Mutations in a helical minibinder against a bacterial transglycosylase SLT domain protein

The binder covered a surface of helices and loops on its target, a bacterial transglycosylase SLT domain-containing protein. On one side, a target helix presented tryptophan, threonine and valine between lysines. On the other, a long loop mixed nonpolar and basic side chains. The binder was a 63-residue miniprotein with three helices.

Target sequence: MRNTFLLTLLGASLALGGCATTPPSNTGNICSIFDRKNGWYNDAKDANAKWGTPIHVMMAIIKQESHFRHDAQPARKKILWVIPGKRPSSAYGYPQALDGTWAAYKKDTNSFFADRDDFADSVDFVGWYTDNSQRKLGISKWDAYNQYLAYHEGQGGYARGSYHKKGWLKTVAKKVDSTARTYGAQLRQCRG

Starting binder sequence: SEREENFATMREVFRNLKEEKLSPDEAQEAIDVLYNMAAGEDQEEALAEVREFLEEVAEEARQ

This is the structural model for those sequences.
């Protein structure tokens, strides 16, 4: 009886934990996101305290990269057959971080067990990356447009100006900047 | 609405891509971004536009 009760309790806990990865239903409102996702505000606040990047900037980048899906993967892994010889990127999870970049993050921060499908680890990674982009490239942590360009292109690519010829990417970066401004205004209303 | 704004952004990206001469690698990069935007909205129309663009890229490569 005691072991059966303990197994039943553990099973129920695991089921509830599994439902915690469902994306928030209203991603247009950061206050709704933080009300829906218990603990995400504290995770983002901790990353902001550590790295200095505003909560609304990091959240706008994550929205663009994965729409808050913990298991997001590149399109090529799901609908590939028309572009022969091209391998899918290793981008994964909330931050869409590549394997090599994630490994560098873990080594630099001693975060040996960090996972890209964990929100706390992912927002900490975005904070770390945007802090590095400010230090290496001079990009303000409040500048969501250029922070996103550097995030997408890599700091080396950004430094070479690789984005200048990508009108499509600048269009996306403008959307990220707009989202960050919207989130910032909303966050001031619900969290001060 | 947020859905309408995301879809409008995707259409502008698609318009940019039609005007830009991209290598296969650059085209794939843009397609990955478009796919993520479409999947986040769970919109059949957005995914259909991404698929149509992929077919245009594949047809151009055969010529």
């Amino acid at each position: 009886m005691r072991n059966t009760f303990l197994l039943t309790l553990l099973g129920a806990s695991l089921a509830l934990g599994g439902c915690a990865t469902t994306p928030p239903s209203n991603t247009g409102n950061i206050c709704s996101i933080f009300d829906r996702k218990n603990g995400w505000y504290n995770d983002a606040k901790d990353a902001n305290a550590k790295w200095g990047t505003p909560i609304h900037v990091m959240m706008a980048i994550i929205k663009q990269e994965s729409h808050f899906r913990h298991d997001a993967q590149p399109a090529r892994k799901k609908i590939l057959w028309v572009i022969p010889g091209k391998r899918p990127s290793s981008a994964y999870g909330y931050p869409q971080a590549l394997d090599g970049t994630w490994a560098a993050y873990k080594k630099d921060t001693n975060s040996f067990f960090a996972d890209r499908d964990d929100f706390a680890d992912s927002v900490d990674f975005v904070g770390w990356y945007t802090d590095n982009s400010q230090r290496k490239l001079g990009i303000s942590k409040w500048d969501a447009y250029n922070q996103y360009l550097a995030y997408h292109e890599g700091q080396g690519g950004y430094a070479r100006g690789s984005y200048h010829k990508k009108g499509w990417l600048k269009t996306v970066a403008k959307k990220v900047d707009s989202t960050a401004r919207t989130y910032g205004a909303q966050l001031r209303q619900c969290r001060g | 609405s947020e859905r309408e704004e995301n879809f409008a952004t995707m259409r502008e990206v698609f318009r940019n891509l039609k005007e830009e001469k991209l290598s296969p690698d650059e085209a794939q990069e843009a397609i990955d971004v478009l796919y993520n935007m479409a999947a986040g909205e769970d919109q059949e129309e957005a995914l259909a536009e991404v698929r149509e663009f992929l077919e245009e890229v594949a047809e151009e490569a055969r010529q």

All structures and outcomes described here came from computational prediction, not from measurement. Each variant was made from, and compared with, the parent sequence, meaning the best design up to that point. Residues belong to the binder unless marked as the target's.

1. L17Q and M37L were made together. Leu17 in helix 1 had rested on target Trp168, while Met37 in helix 2 had only grazed target Gln64, His67 and Val172. The variant was expected to be a much weaker binder. It could not be placed reliably on the target. Loss of a nonpolar partner for the tryptophan was a plausible cause, but the effects of the two mutations could not be separated.

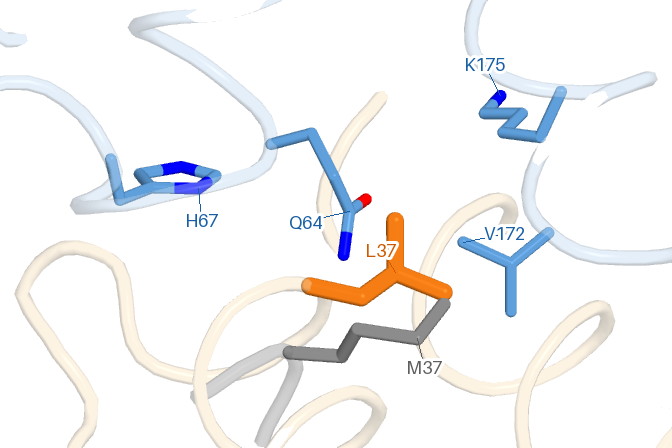
M37L is shown with the old side chain in gray, the new one in orange, and target Gln64, His67, Val172 and Lys175 in blue. These views use one predicted model apiece and draw its polar contacts as dashes; the text goes by what most predictions agree on, which may be fewer bonds.

2. N16Y replaced a helix 1 asparagine that lay against target Gly167 and Trp168 and hydrogen-bonded to target Thr171. Predicted binding was about the same, and the mutation was not kept. Tyr16 retained the packing without the hydrogen bond. Leu17 lost contact with target Trp168 while Glu26 gained a hydrogen bond to it, so gains and losses may have balanced.

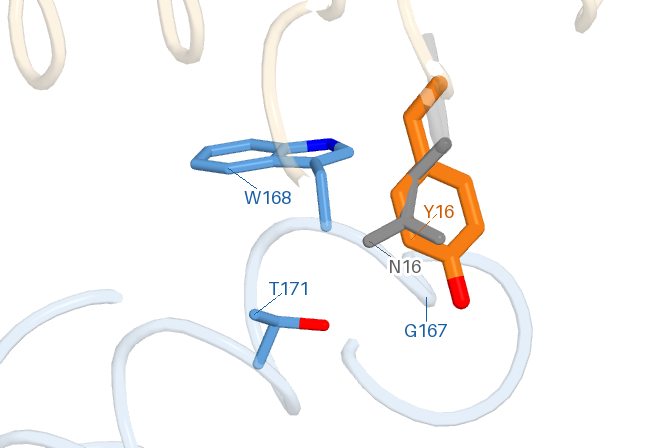
N16Y is shown with target Gly167, Trp168 and Thr171.

3. Y35V shortened a helix 2 side chain that had leaned on target Ala75 and Ile79. This variant was expected to be a comparable binder, and the parent sequence was retained. Val35 reached the same residues, suggesting that a small nonpolar group could stand in for the aromatic ring.

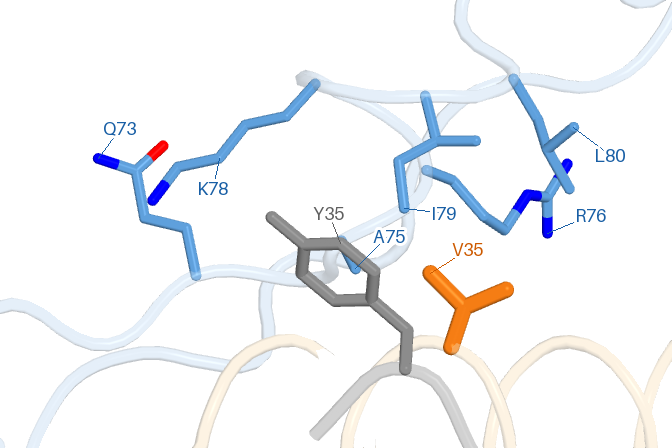
Y35V is shown beside target residues including Ala75, Arg76 and Ile79.

4. G40P put proline at the start of helix 3, where glycine had made only marginal contact with target His67. The result was expected to be a much stronger binder and became the parent sequence. Pro40 sat against target His67 and Arg69. Asn6 gained a hydrogen bond to target Lys175, and Asn36 exchanged a hydrogen bond to the backbone of target Glu65 for one to that of target Gln73. Proline probably added packing surface while stiffening the beginning of the helix.

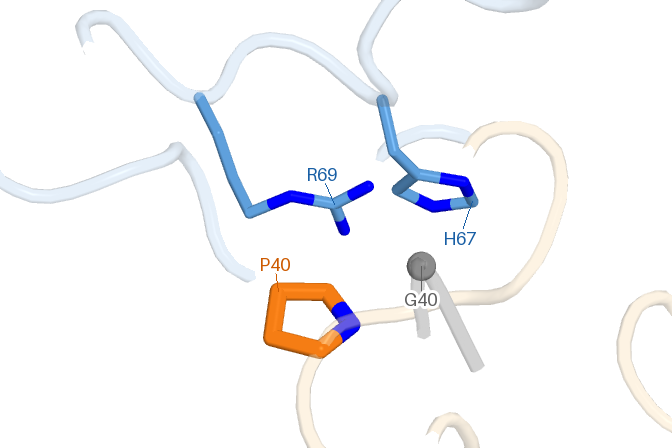
G40P is shown with target His67 and Arg69.

5. Y35N placed a small amide where tyrosine, in the new parent sequence, touched target Ala75. A much weaker binder was expected, and Tyr35 stayed. The prediction gave no dependable bound arrangement. Since valine had been tolerated, albeit before G40P, the polarity of asparagine or its poor fit to helices seemed a likelier cause than its size.

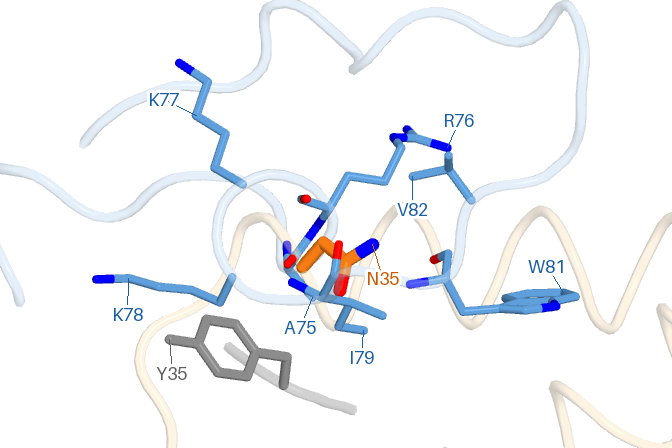
Y35N is overlaid on the earlier design's pose, near target Ala75, Ile79 and Trp81.

6. A38D was combined with L47F. Ala38, in the loop before helix 3, had brushed target His67, and Leu47 in helix 3 had contacted target Ile79. The pair was expected to make a far weaker binder and was dropped. No trustworthy complex emerged to show why. Either the added charge or the bulkier ring could have been responsible.

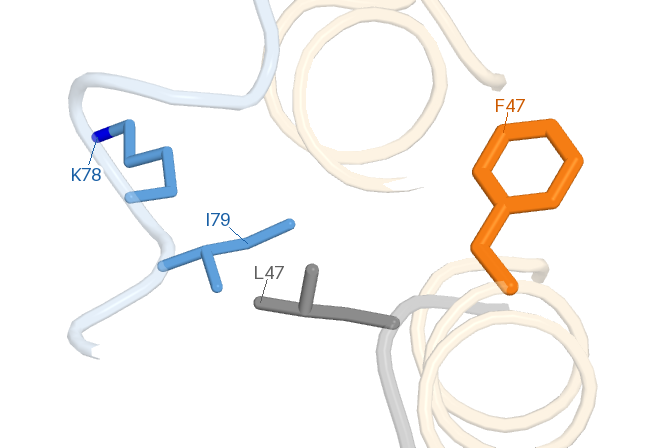
L47F is overlaid on the earlier design's pose, beside target Lys78 and Ile79.

7. N6E introduced an acid in helix 1, where asparagine had hydrogen-bonded to target Lys175. The variant was expected to be neither a stronger nor a weaker binder and was not adopted. Glu6 scarcely reached target His67 and Lys175. Despite its complementary charge, the longer side chain appeared poorly placed for a salt bridge.

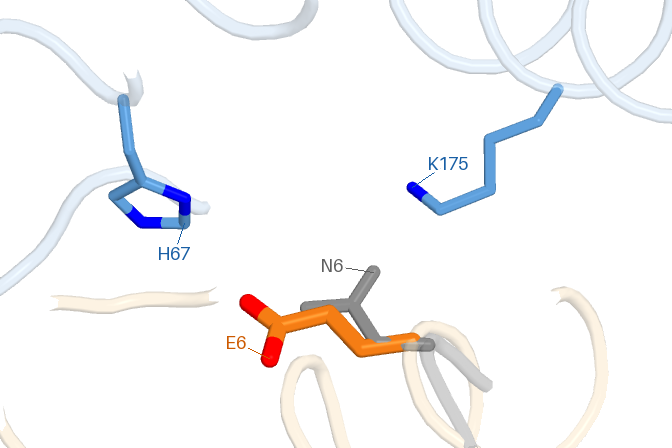
N6E is shown with target His67 and Lys175.

8. L17N changed only the leucine that rested on target Trp168. This mutation was expected to yield a much weaker binder, so Leu17 remained. Asn17 had no consistent contact with the target, and along helix 1, Thr9, Glu12 and Asn16 lost their packing against target Lys175, Thr171 and Gly167, respectively. Leucine against the indole ring probably helped seat the helix, which would also fit the outcome of variant 1, with its polar Gln17.

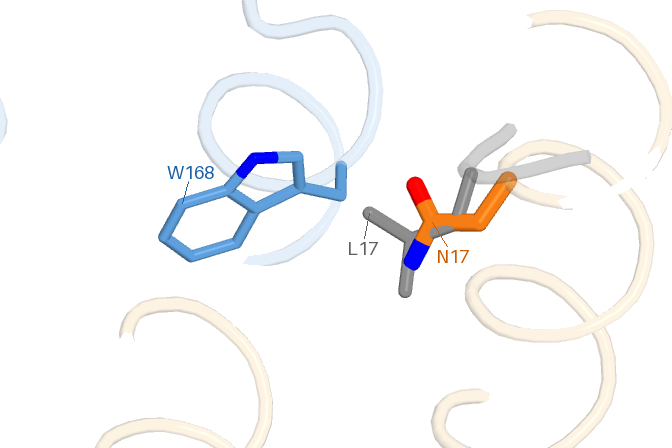
L17N is shown with target Trp168.

9. N6D and A38M altered the asparagine bonded to target Lys175 and the loop alanine that skimmed target His67. This variant was expected to be a stronger binder, and both mutations entered the parent sequence. Asp6 formed a salt bridge with target Lys175, as the longer glutamate had not. Met38 only brushed target His67 and Arg69, but the neighboring Ala39 backbone gained a hydrogen bond to that histidine. The charge pair, a better-seated loop or both may have helped, as neither mutation was tested alone.

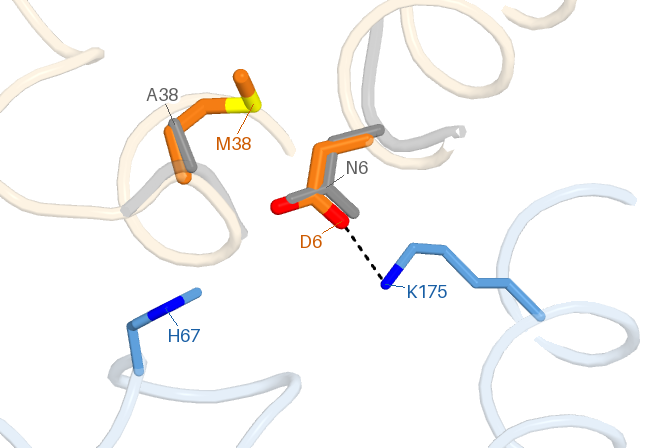
N6D and A38M are shown with target His67 and Lys175.

10. D32V replaced a helix 2 aspartate that lay against target Pro74 and hydrogen-bonded to the backbone of target Ala75. The expectation was a much weaker binder, and Asp32 was retained. Val32 still touched the proline but could not form the hydrogen bond, which had probably helped hold helix 2 to the target loop. Glu2 also shifted from target Thr27 and Gly28 toward target Lys175.

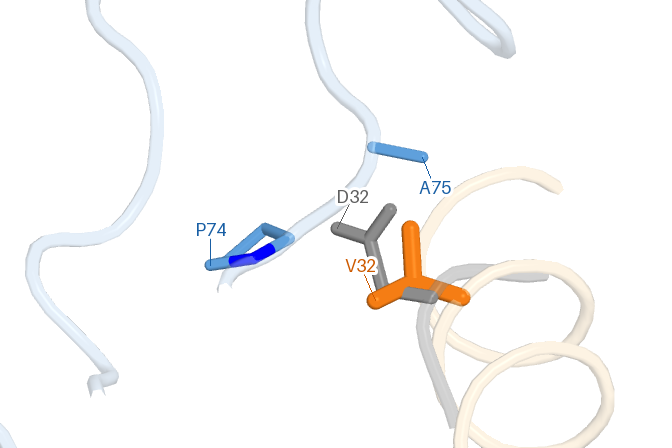
D32V is shown with target Pro74 and Ala75.

11. P24L changed a helix 2 proline that had hardly met target Ile83. The variant was expected to be a similar binder and was set aside. Leu24 nestled against target Trp81 and Ile83, but the extra nonpolar contact brought no evident benefit. Glu2 shifted as in variant 10, suggesting that this movement alone did not explain the earlier loss.

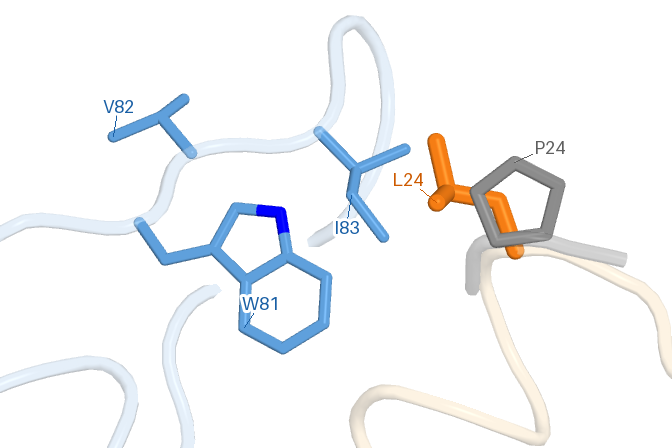
P24L is shown with target Trp81, Val82 and Ile83.

12. N16Q and D25E each lengthened a side chain by one methylene group. Asn16 had contacted target Gly167, Trp168 and Thr171, and Asp25 in helix 2 had formed a salt bridge with target Lys86. Expected binding was essentially unchanged, and neither mutation was kept. Gln16 preserved the hydrogen bond to target Thr171 and added one to the backbone of target Gly167, whereas Glu25 touched the lysine without a salt bridge. The effects may have been small or offsetting.

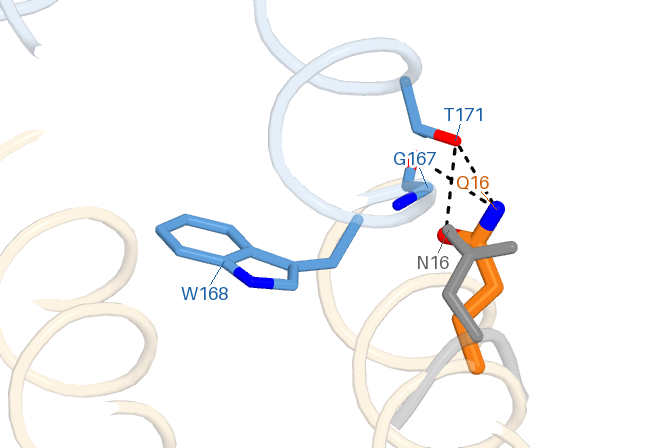
N16Q is shown with target Gly167, Trp168 and Thr171.

13. D25E was then made alone, at the aspartate paired with target Lys86. A binder of about equal strength was expected, leaving the parent sequence in place. Glu25 made only glancing contact with the lysine. The salt bridge therefore seemed to contribute little, as is common when water competes for charged groups.

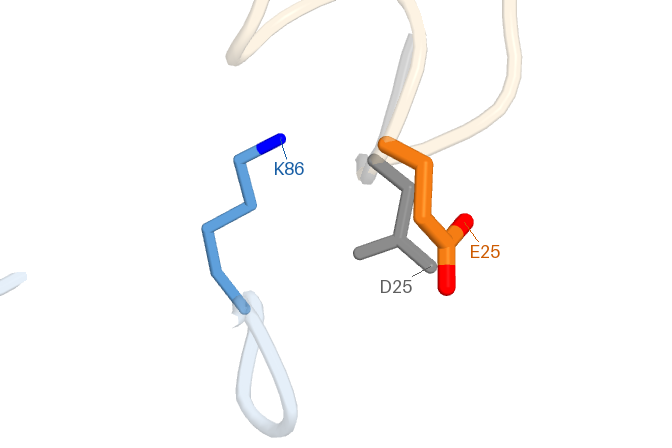
D25E is shown with target Lys86.

14. T9I was paired with N16Q in helix 1. Thr9 had lain against target Lys175, and Asn16 had contacted target Gly167, Trp168 and Thr171. The variant was expected to be an equivalent binder and was not carried forward. Ile9 kept the lysine contact, and Gln16 bonded as in variant 12. Both replacements apparently did much the same work as the original residues.

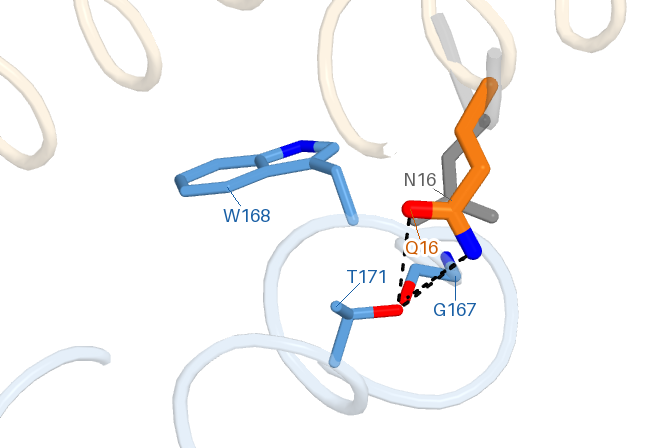
N16Q is shown beside target Gly167, Trp168 and Thr171.

15. E20D shortened a helix 1 glutamate that hydrogen-bonded to the backbone of target Gly167 and Trp168 and lay against the glycine. It was expected to give a weaker binder, and Glu20 was retained. Asp20 held no stable contact with the target. Because the charge was unchanged, the likely cause was too short a reach to the backbone amides at the start of the target helix.

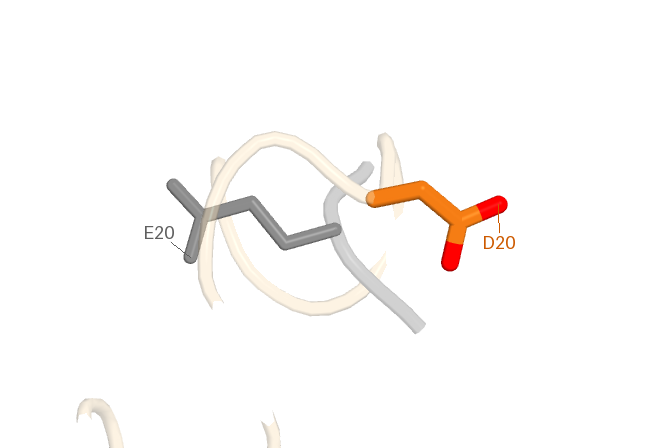
E20D is shown with the old binder overlaid on the new pose and no target residue close enough to draw.

The best design overall was variant 9, which carried N6D, A38M and G40P. Its interface was predicted with confidence, and it was expected to be a much stronger binder than the starting design.

Final binder sequence: SEREEDFATMREVFRNLKEEKLSPDEAQEAIDVLYNMMAPEDQEEALAEVREFLEEVAEEARQ

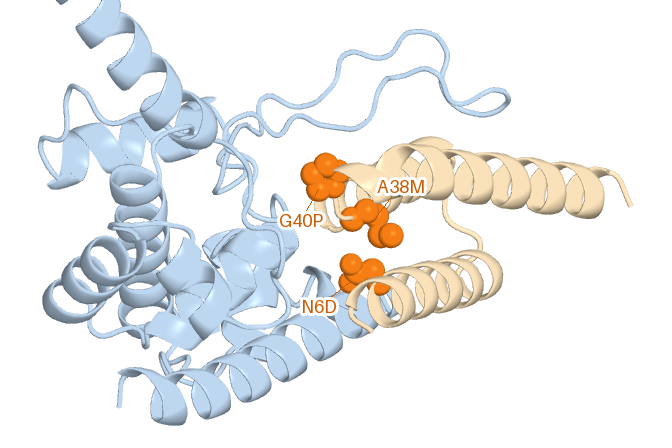
The final complex is shown with the target in pale blue, the binder in pale orange, and the side chains changed by N6D, A38M and G40P as orange spheres.

Around target Trp168, the predictions favored a nonpolar leucine at binder position 17 and, at position 20, a glutamate long enough to reach the target backbone. Val13, Glu29, Ala30 and Val33 also contacted this tryptophan but were never varied. Along the target loop, the models favored a hydrogen-bonding aspartate at position 32, tyrosine or valine for packing at 35, and proline at 40 beside target Arg69. Aspartate at 6, facing target Lys175, was favored together with methionine at 38. Positions 9, 16, 24 and 25 accepted the replacements tried without clear gain. The changes to avoid, by these predictions, were polar amides at 17 or 35, valine at 32, a shorter acid at 20, and the combination of A38D with L47F.